Antibody variants against ribosomal protein eL22

The starting design is an antibody Fv that sits against helices, loops and a strand of the large ribosomal subunit protein eL22 from Schizosaccharomyces pombe. All structures and binding outcomes here are computed predictions, with no experimental measurement behind them.

Target sequence: MVKKNTKVSNKYIIDATAAVNDKIFDVAAFEKYLIDRIKVDGKTGNLGSSVVVSREGSSKIAVIAHIDFSGRYLKYLTKKFLKKHSLRDWLRVVSTKKGVYELRYYNVVVGNDEEEQ

Starting design: VH: EVQLVESGGGLVQPGRSLRLSCTASGFTFSKYIMSWVRQAPGKGLEWVAEILIKYLSYHTEYAESVKGRFTISRDDSKSIVYLQMNSLRTEDTALYYCTREGKAYNPGVDRIVKFMDVWGKGTTVTVSS VL: DIQMTQSPSSVSASVGDRVTITCRASQSVSRYLNWYQQKPGKAPKLLIYAASTLQSGVPSRFSGSGSGTDFTLTISSLQPEDFASYFCQQSASSRSTFGGGTKVEME

Structure prediction before any mutation:
């Protein structure tokens, strides 16, 4: 008897719609970053079929994990990506429901003389 | 003191080329979208071109009147934005401004709004026989 | 491209007058509308962004209003330094466009 495998361990969504529409966030660059940086068995570049990173439409990323993989880890990597590209001043990562994260704006103005740190 | 300084303007014959330069100082150039805006003598302002940042693949956009003839580019290591102007026409005669794009979150539309918050003094291009 | 039509093209006014300048877009630009001031021989200066938000350092006598296609810039009591040209700019599309300008000159 063949049991149908219907279980997916965890599916996560990162919704970047507002930032993509405003042309300040590159979903393709983020997808590549996650593929390159997610560790499986302590190693980057080791996703295989254990973790699948894909686009969902033009403005969202789906991460499907068939191994133990926390939303907290995904949020951490997302924040690192934002910092790498100087987006952390604009965007915060908010959990809107279980397994779904949204990139939301802080209420800030940019274009002042002093953005150098 | 944030500054943009344009150069490379001059008198040229129709059909010839010029390259304009804009040197930026006093801010982190690589974090800003840059644009060119021109103003014909006694006339209004006309947006010409923009270039995005490296993270956004340096994507460019052009006004229809210059598309195919002008090329905007940037060198982040030198903090310079360029405008290569080919096949110049008499209607390209103008004062050319380099501009920096500022942006702000606006809660009224819940989106980023964009504006030109820093302007250079411009460089004059005259295209005449 | 979105066409921006300013009116009037010029206005003669005296110090202390209320001056109103209008800008109409050929299609909705929501609130993505900026205003610039340009004095003779000078580069433009940002006054207002997002239709109604004053740029830092701009006097409170300047105000902006509108949304969609119809926008106004108001100078509540004209000062000598306000004789200049004024331009609206839409930033809703990737190909930004300016209005034709309004020259405010001494009566």
């Amino acid at each position: 008897m063949v049991k149908k495998n219907t279980k997916v361990s965890n599916k996560y969504i990162i919704d970047a719609t507002a930032a993509v529409n405003d042309k300040i966030f590159d979903v393709a660059a983020f997808e590549k970053y996650l593929i390159d940086r997610i560790k499986v068995d302590g190693k980057t570049g080791n996703l295989g079929s254990s973790v699948v990173v894909s686009r969902e439409g033009s403005s969202k990323i789906a991460v499907i994990a068939h191994i133990d993989f926390s939303g907290r880890y995904l949020k951490y990597l997302t924040k690192k990506f934002l910092k790498k590209h100087s987006l952390r001043d604009w965007l915060r990562v908010v959990s809107t429901k279980k397994g779904v994260y949204e990139l939301r704006y802080y209420n800030v103005v940019v274009g002042n003389d002093e953005e150098e740190q | 003191e944030v500054q943009l300084v344009e150069s490379g303007g001059g008198l040229v014959q129709p059909g010839r080329s010029l390259r304009l330069s804009c040197t930026a100082s006093g801010f982190t150039f690589s974090k800003y979208i840059m644009s060119w805006v021109r103003q014909a003598p006694g006339k209004g302002l006309e947006w010409v071109a923009e270039i995005l940042i490296k993270y956004l693949s340096y994507h460019t956009e052009y006004a229809e009147s210059v598309k195919g003839r002008f090329t905007i580019s940037r060198d982040d290591s030198k903090s310079i934005v360029y405008l290569q102007m080919n096949s110049l026409r008499t209607e390209d005669t103008a004062l050319y401004y380099c501009t920096r794009e500022g942006k702000a979150y606006n809660p009224g539309v819940d989106r980023i709004v964009k504006f030109m918050d820093v302007w250079g003094k411009g460089t004059t291009v005259t295209v005449s026989s | 491209d979105i066409q921006m039509t300013q009116s009037p093209s010029s206005v003669s006014a005296s110090v202390g007058d209320r001056v109103t300048i209008t800008c109409r877009a050929s299609q909705s630009v929501s609130r993505y509308l900026n205003w610039y001031q340009q004095k003779p021989g000078k580069a433009p200066k940002l006054l207002i962004y997002a239709a109604s938000t004053l740029q830092s350092g701009v006097p409170s006598r300047f105000s902006g209003s509108g949304s969609g296609t119809d926008f106004t810039l108001t100078i509540s009591s004209l000062q000598p330094e306000d004789f200049a040209s004024y331009f609206c700019q839409q930033s809703a599309s990737s190909r930004s466009t300016f209005g034709g300008g309004t020259k405010v000159e001494m009566e």

HC and LC denote the antibody's heavy and light chains, each numbered sequentially. In CDR-H2, HC Y55 rests among target F25, D26, F81, H85 and L87, while HC L56 lies against target K23 and I24. In CDR-H3, HC R111 and I112 engage target D22, HC K103 meets target W90, and HC Y105 runs along target Y105 to V108. Each variant is made from, and compared with, the best design so far, called the baseline.

Problem: What does HC N106D do in CDR-H3?

Solution: It scores level with the baseline and is not kept. Neither the amide nor the acid holds a lasting contact with the target, which may be why the added charge matters little. Contacts appear elsewhere, including a salt bridge from HC E50 to target K23, without a net benefit.

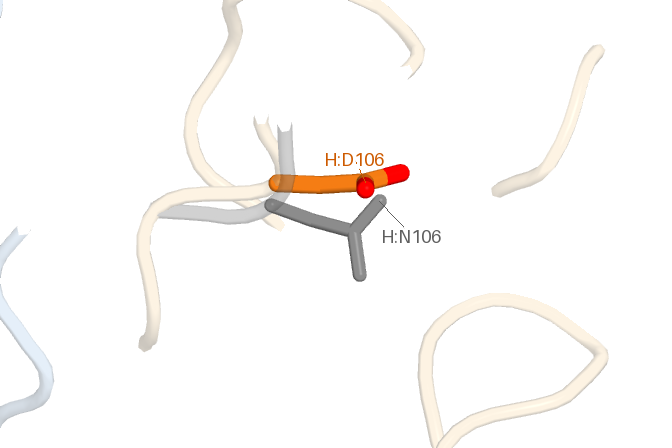
HC N106D is shown with the old side chain gray and the new one orange; target residues, blue in close-ups, are too distant to appear. Each close-up shows one of several predicted models, with close polar atoms joined by dashes; the discussion ignores those that don't recur across predictions.

Problem: How does HC F27Y/Y55F, in CDR-H1 and CDR-H2, fare?

Solution: The pair scores below the baseline and is dropped. HC F27 has no stable target partner, whereas HC Y55 occupies a largely hydrophobic patch and hydrogen-bonds to the backbone of target D26. Losing that tyrosine's hydroxyl is a plausible cost, but the variant cannot be placed reliably on the target, and the pair does not isolate either substitution.

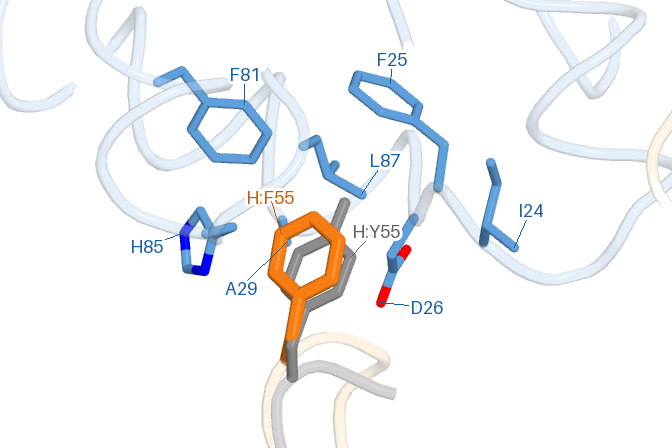
HC Y55F is shown with target F25, D26, F81, H85 and L87.

Problem: What follows from HC A104S in CDR-H3?

Solution: The result is about even, so alanine stays. Both small side chains lie against target V109, suggesting that a hydroxyl is tolerated here but adds little. New contacts elsewhere, with target G111 and E116, bring no overall gain.

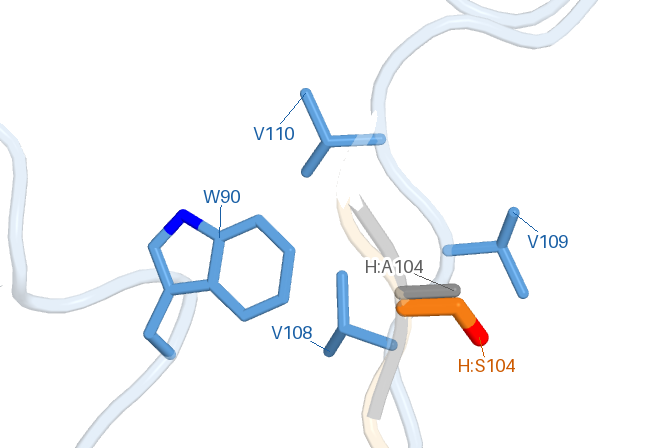
HC A104S appears beside target W90, V108, V109 and V110.

Problem: How does LC S94D, in CDR-L3, compare?

Solution: It scores slightly above the baseline and is carried forward. Serine only grazes target K23, while aspartate forms a salt bridge with it. Pairing opposite charges may explain the small gain, although the antibody also shifts and HC Y105 loses contact with target N107.

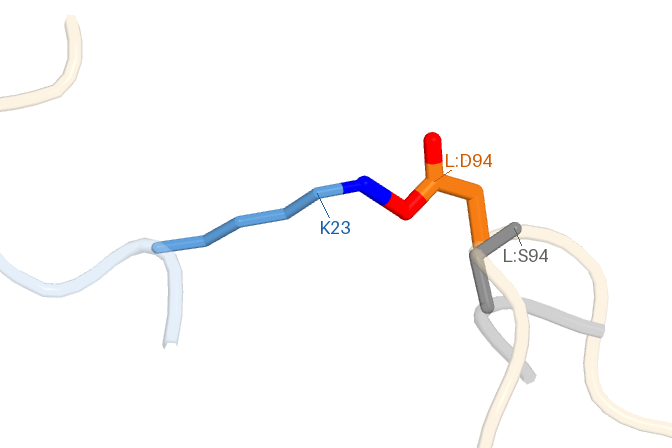
LC S94D is shown with target K23.

Problem: What happens with HC I33F/LC Y32R, in CDR-H1 and CDR-L1?

Solution: This variant scores slightly below the baseline and is set aside. Neither original residue engages the target steadily. The new phenylalanine brushes target K23 and I24, and the arginine just reaches target D22 without forming a salt bridge. The antibody moves, and HC K31 gains a hydrogen bond to target S86. These contacts do not explain the decline.

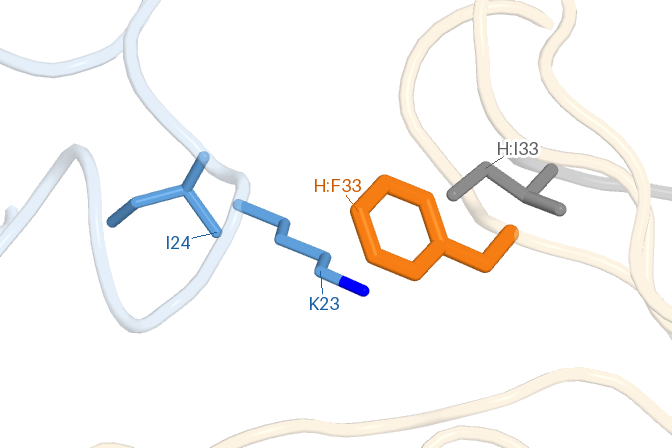
HC I33F is drawn near target K23 and I24.

Problem: Where does HC L56R/K103M, in CDR-H2 and CDR-H3, land?

Solution: It scores far below the baseline, which stands. Beforehand, HC L56 lightly touches target K23, I24 and D26, and HC K103 leans on target W90. The variant has no dependable modelled placement. Arginine might be repelled by target K23, and methionine gives up a positive charge that could suit the tryptophan ring, but either cause is conjecture.

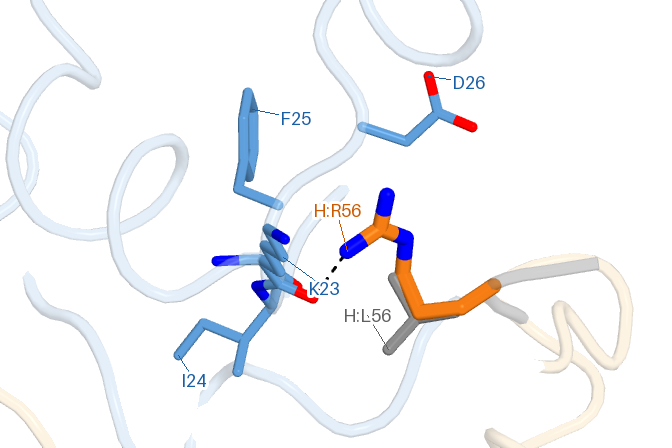
HC L56R is shown with target K23, I24, F25 and D26, with the old binder laid onto the new pose.

Problem: What is the effect of HC R111H in CDR-H3?

Solution: Histidine scores below the baseline, so arginine remains. Both lie against target D22, but the salt bridge gives way to a hydrogen bond and the binding position shifts. Histidine is shorter and mostly neutral, so this acidic spot appears to favor arginine's reach and charge. Added contacts with target S86 and Q117 do not compensate.

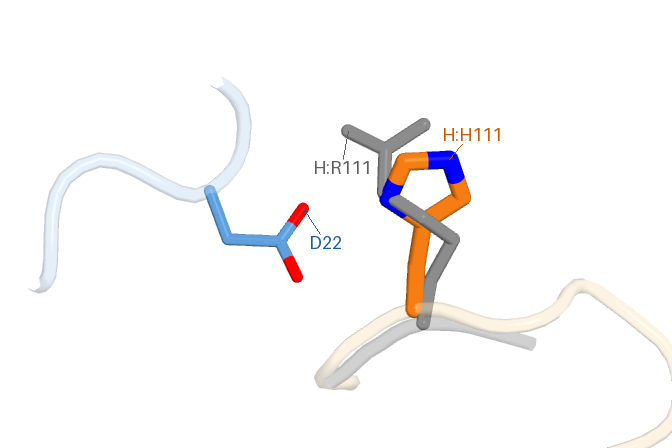
HC R111H appears with target D22, with the old binder overlaid on the new pose.

Problem: How does HC I112V, also in CDR-H3, perform?

Solution: It roughly ties the baseline and is not adopted. Valine preserves the backbone hydrogen bond to target D22 and the packing against target D22, W90 and Y105, and it also meets target I24. Either branched hydrophobic side chain seems to suit this partly aromatic surface.

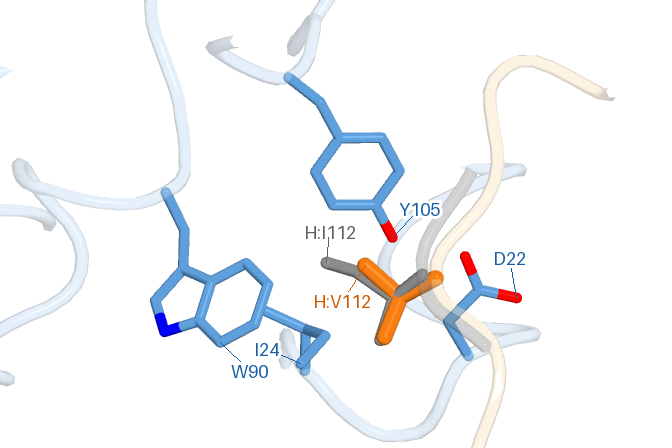
HC I112V is shown among target D22, I24, W90 and Y105, with the old binder superimposed on the new pose.

Problem: What comes of HC I33F/K114W, in CDR-H1 and CDR-H3?

Solution: The pair scores above the baseline, and both substitutions are kept. Previously, neither position has a steady target contact. Now HC F33 rests against target K23, while HC W114 covers target I24 and hydrogen-bonds to the backbone of target D22. Tryptophan offers both a broad nonpolar face and a hydrogen-bond donor, and phenylalanine can lie along lysine's hydrocarbon stem. Together they seem to outweigh the lost salt bridge between LC D94 and target K23, though neither can be credited alone.

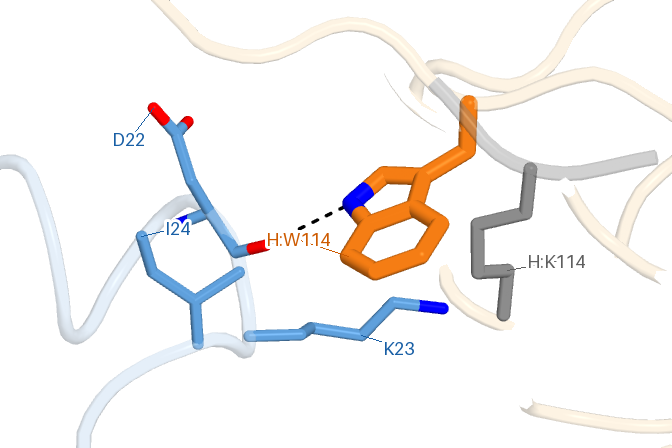
HC K114W is drawn with target D22, K23 and I24.

Problem: How does the CDR-H3 pair HC Y105V/D110F compare?

Solution: It scores far below the baseline and is discarded. HC Y105 lies against target Y105, N107 and V109, whereas valine meets target W90 and V109. HC D110 only skims target Y105, and its replacement settles against target N107 and N112 as the antibody shifts. Losing the contact between the two tyrosines may be costly, but the removed charge and added bulk at HC position 110 could also matter.

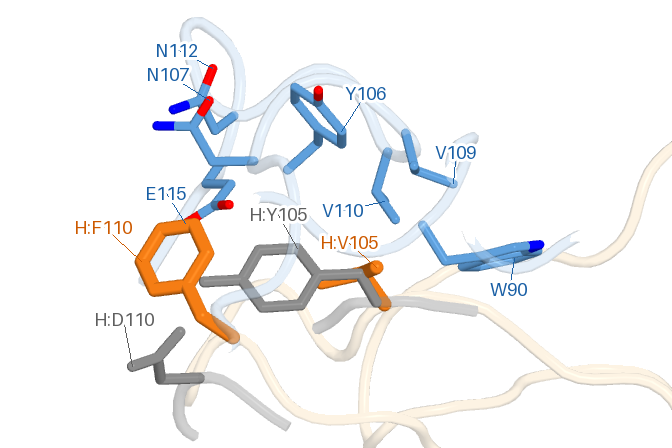
HC Y105V/D110F is shown with target residues including W90, N107, V109 and N112.

Problem: What does HC Y105L/I112Y do in the same loop?

Solution: This variant scores far below the baseline, and neither substitution is retained. Both original residues touch target Y105, and HC I112 also engages target D22 and W90. The new arrangement is too uncertain to assign contacts. Removing one aromatic ring and crowding in another may disrupt the loop's fit, but their effects cannot be separated.

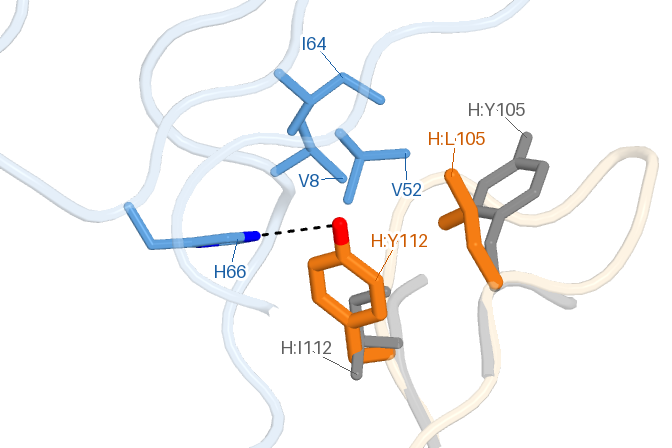
HC Y105L/I112Y appears with target V8, V52, I64 and H66, with the old binder laid onto the new pose.

Problem: How does HC V109I/LC D94S, in CDR-H3 and CDR-L3, fare?

Solution: It scores above the baseline and replaces it. Neither valine nor isoleucine at HC position 109 contacts the target consistently. LC D94, already without its salt bridge, only grazes target K23, and the restored serine has no steady partner. The contacts leave this gain unexplained.

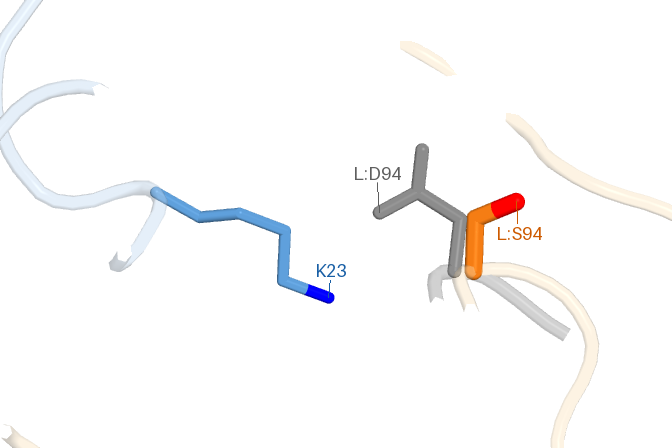
LC D94S is drawn with target K23.

Problem: What results from HC L52T in CDR-H2?

Solution: It scores on a par with the baseline, so leucine stays. Neither leucine nor the smaller, more polar threonine holds on to the target. Elsewhere, HC Y32 and R100 gain polar contacts with target D113 while HC F33 loses target K23, changes that may offset each other.

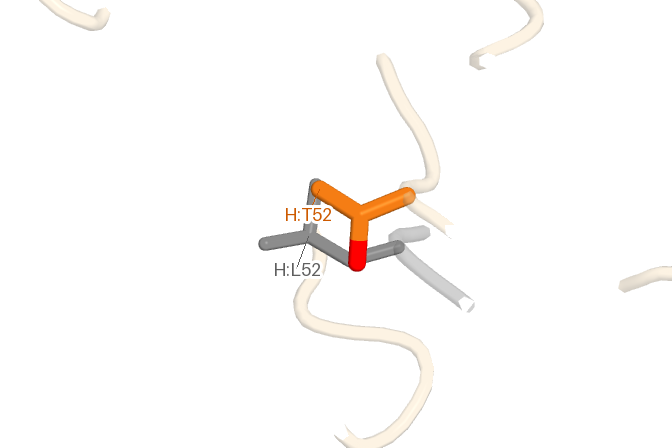
HC L52T is shown with no target residue near enough to draw.

Problem: What does HC Y55F do alone in CDR-H2?

Solution: It probably scores below the baseline, and tyrosine is retained. Phenylalanine still nestles among target F25, D26, F81, H85 and L87, but the hydrogen bond to the backbone of target D26 disappears. New contacts arise elsewhere with target E115 and E116. A useful role for the hydroxyl would fit both this result and HC F27Y/Y55F, though the evidence is tentative.

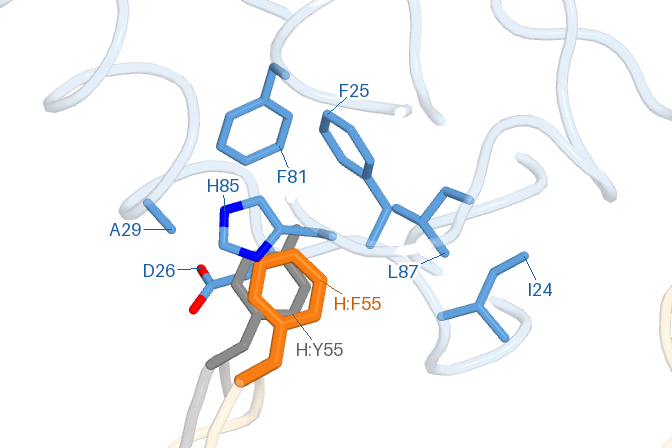
HC Y55F appears among target F25, D26, F81, H85 and L87.

The best design overall carries HC I33F/V109I/K114W, with the LC back at its starting sequence. It scores far above the start, and its interface is predicted with moderate confidence.

Final design: VH: EVQLVESGGGLVQPGRSLRLSCTASGFTFSKYFMSWVRQAPGKGLEWVAEILIKYLSYHTEYAESVKGRFTISRDDSKSIVYLQMNSLRTEDTALYYCTREGKAYNPGIDRIVWFMDVWGKGTTVTVSS VL: DIQMTQSPSSVSASVGDRVTITCRASQSVSRYLNWYQQKPGKAPKLLIYAASTLQSGVPSRFSGSGSGTDFTLTISSLQPEDFASYFCQQSASSRSTFGGGTKVEME

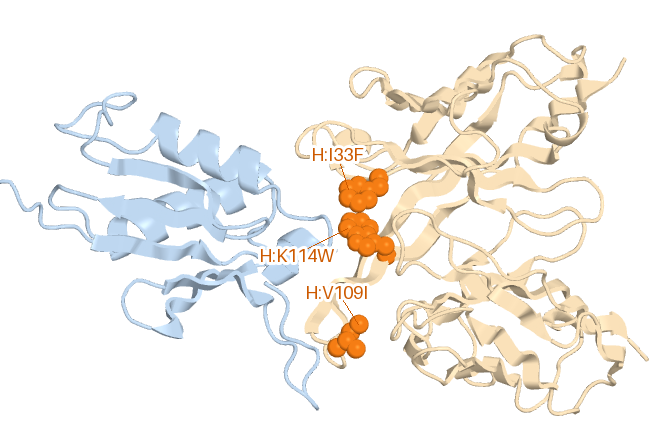
The whole final complex shows the target in pale blue, the binder in pale orange and the side chains that differ from the start as orange spheres.

The predictions favor a binder that engages target D22 to D26 and the nearby aromatic residues. Target D22 prefers arginine over histidine at HC position 111, and isoleucine or valine serves at HC position 112, against target W90 and Y105. Aromatic HC F33 and W114 are favored as a pair over target K23 and I24, with HC E50 supplying a salt bridge to that lysine. HC position 55 probably wants tyrosine, with a ring for the patch around target F81 and a hydroxyl for the target backbone. HC I109 with LC S94 is also favored, for unclear reasons.

The predictions argue against giving up the salt bridge to target D22. They also suggest keeping HC L56, K103 and Y105 and avoiding bulky rings at HC positions 110 and 112, although those cautions rest on paired substitutions. Extra contacts with the target's acidic tail are not enough by themselves to improve predicted binding.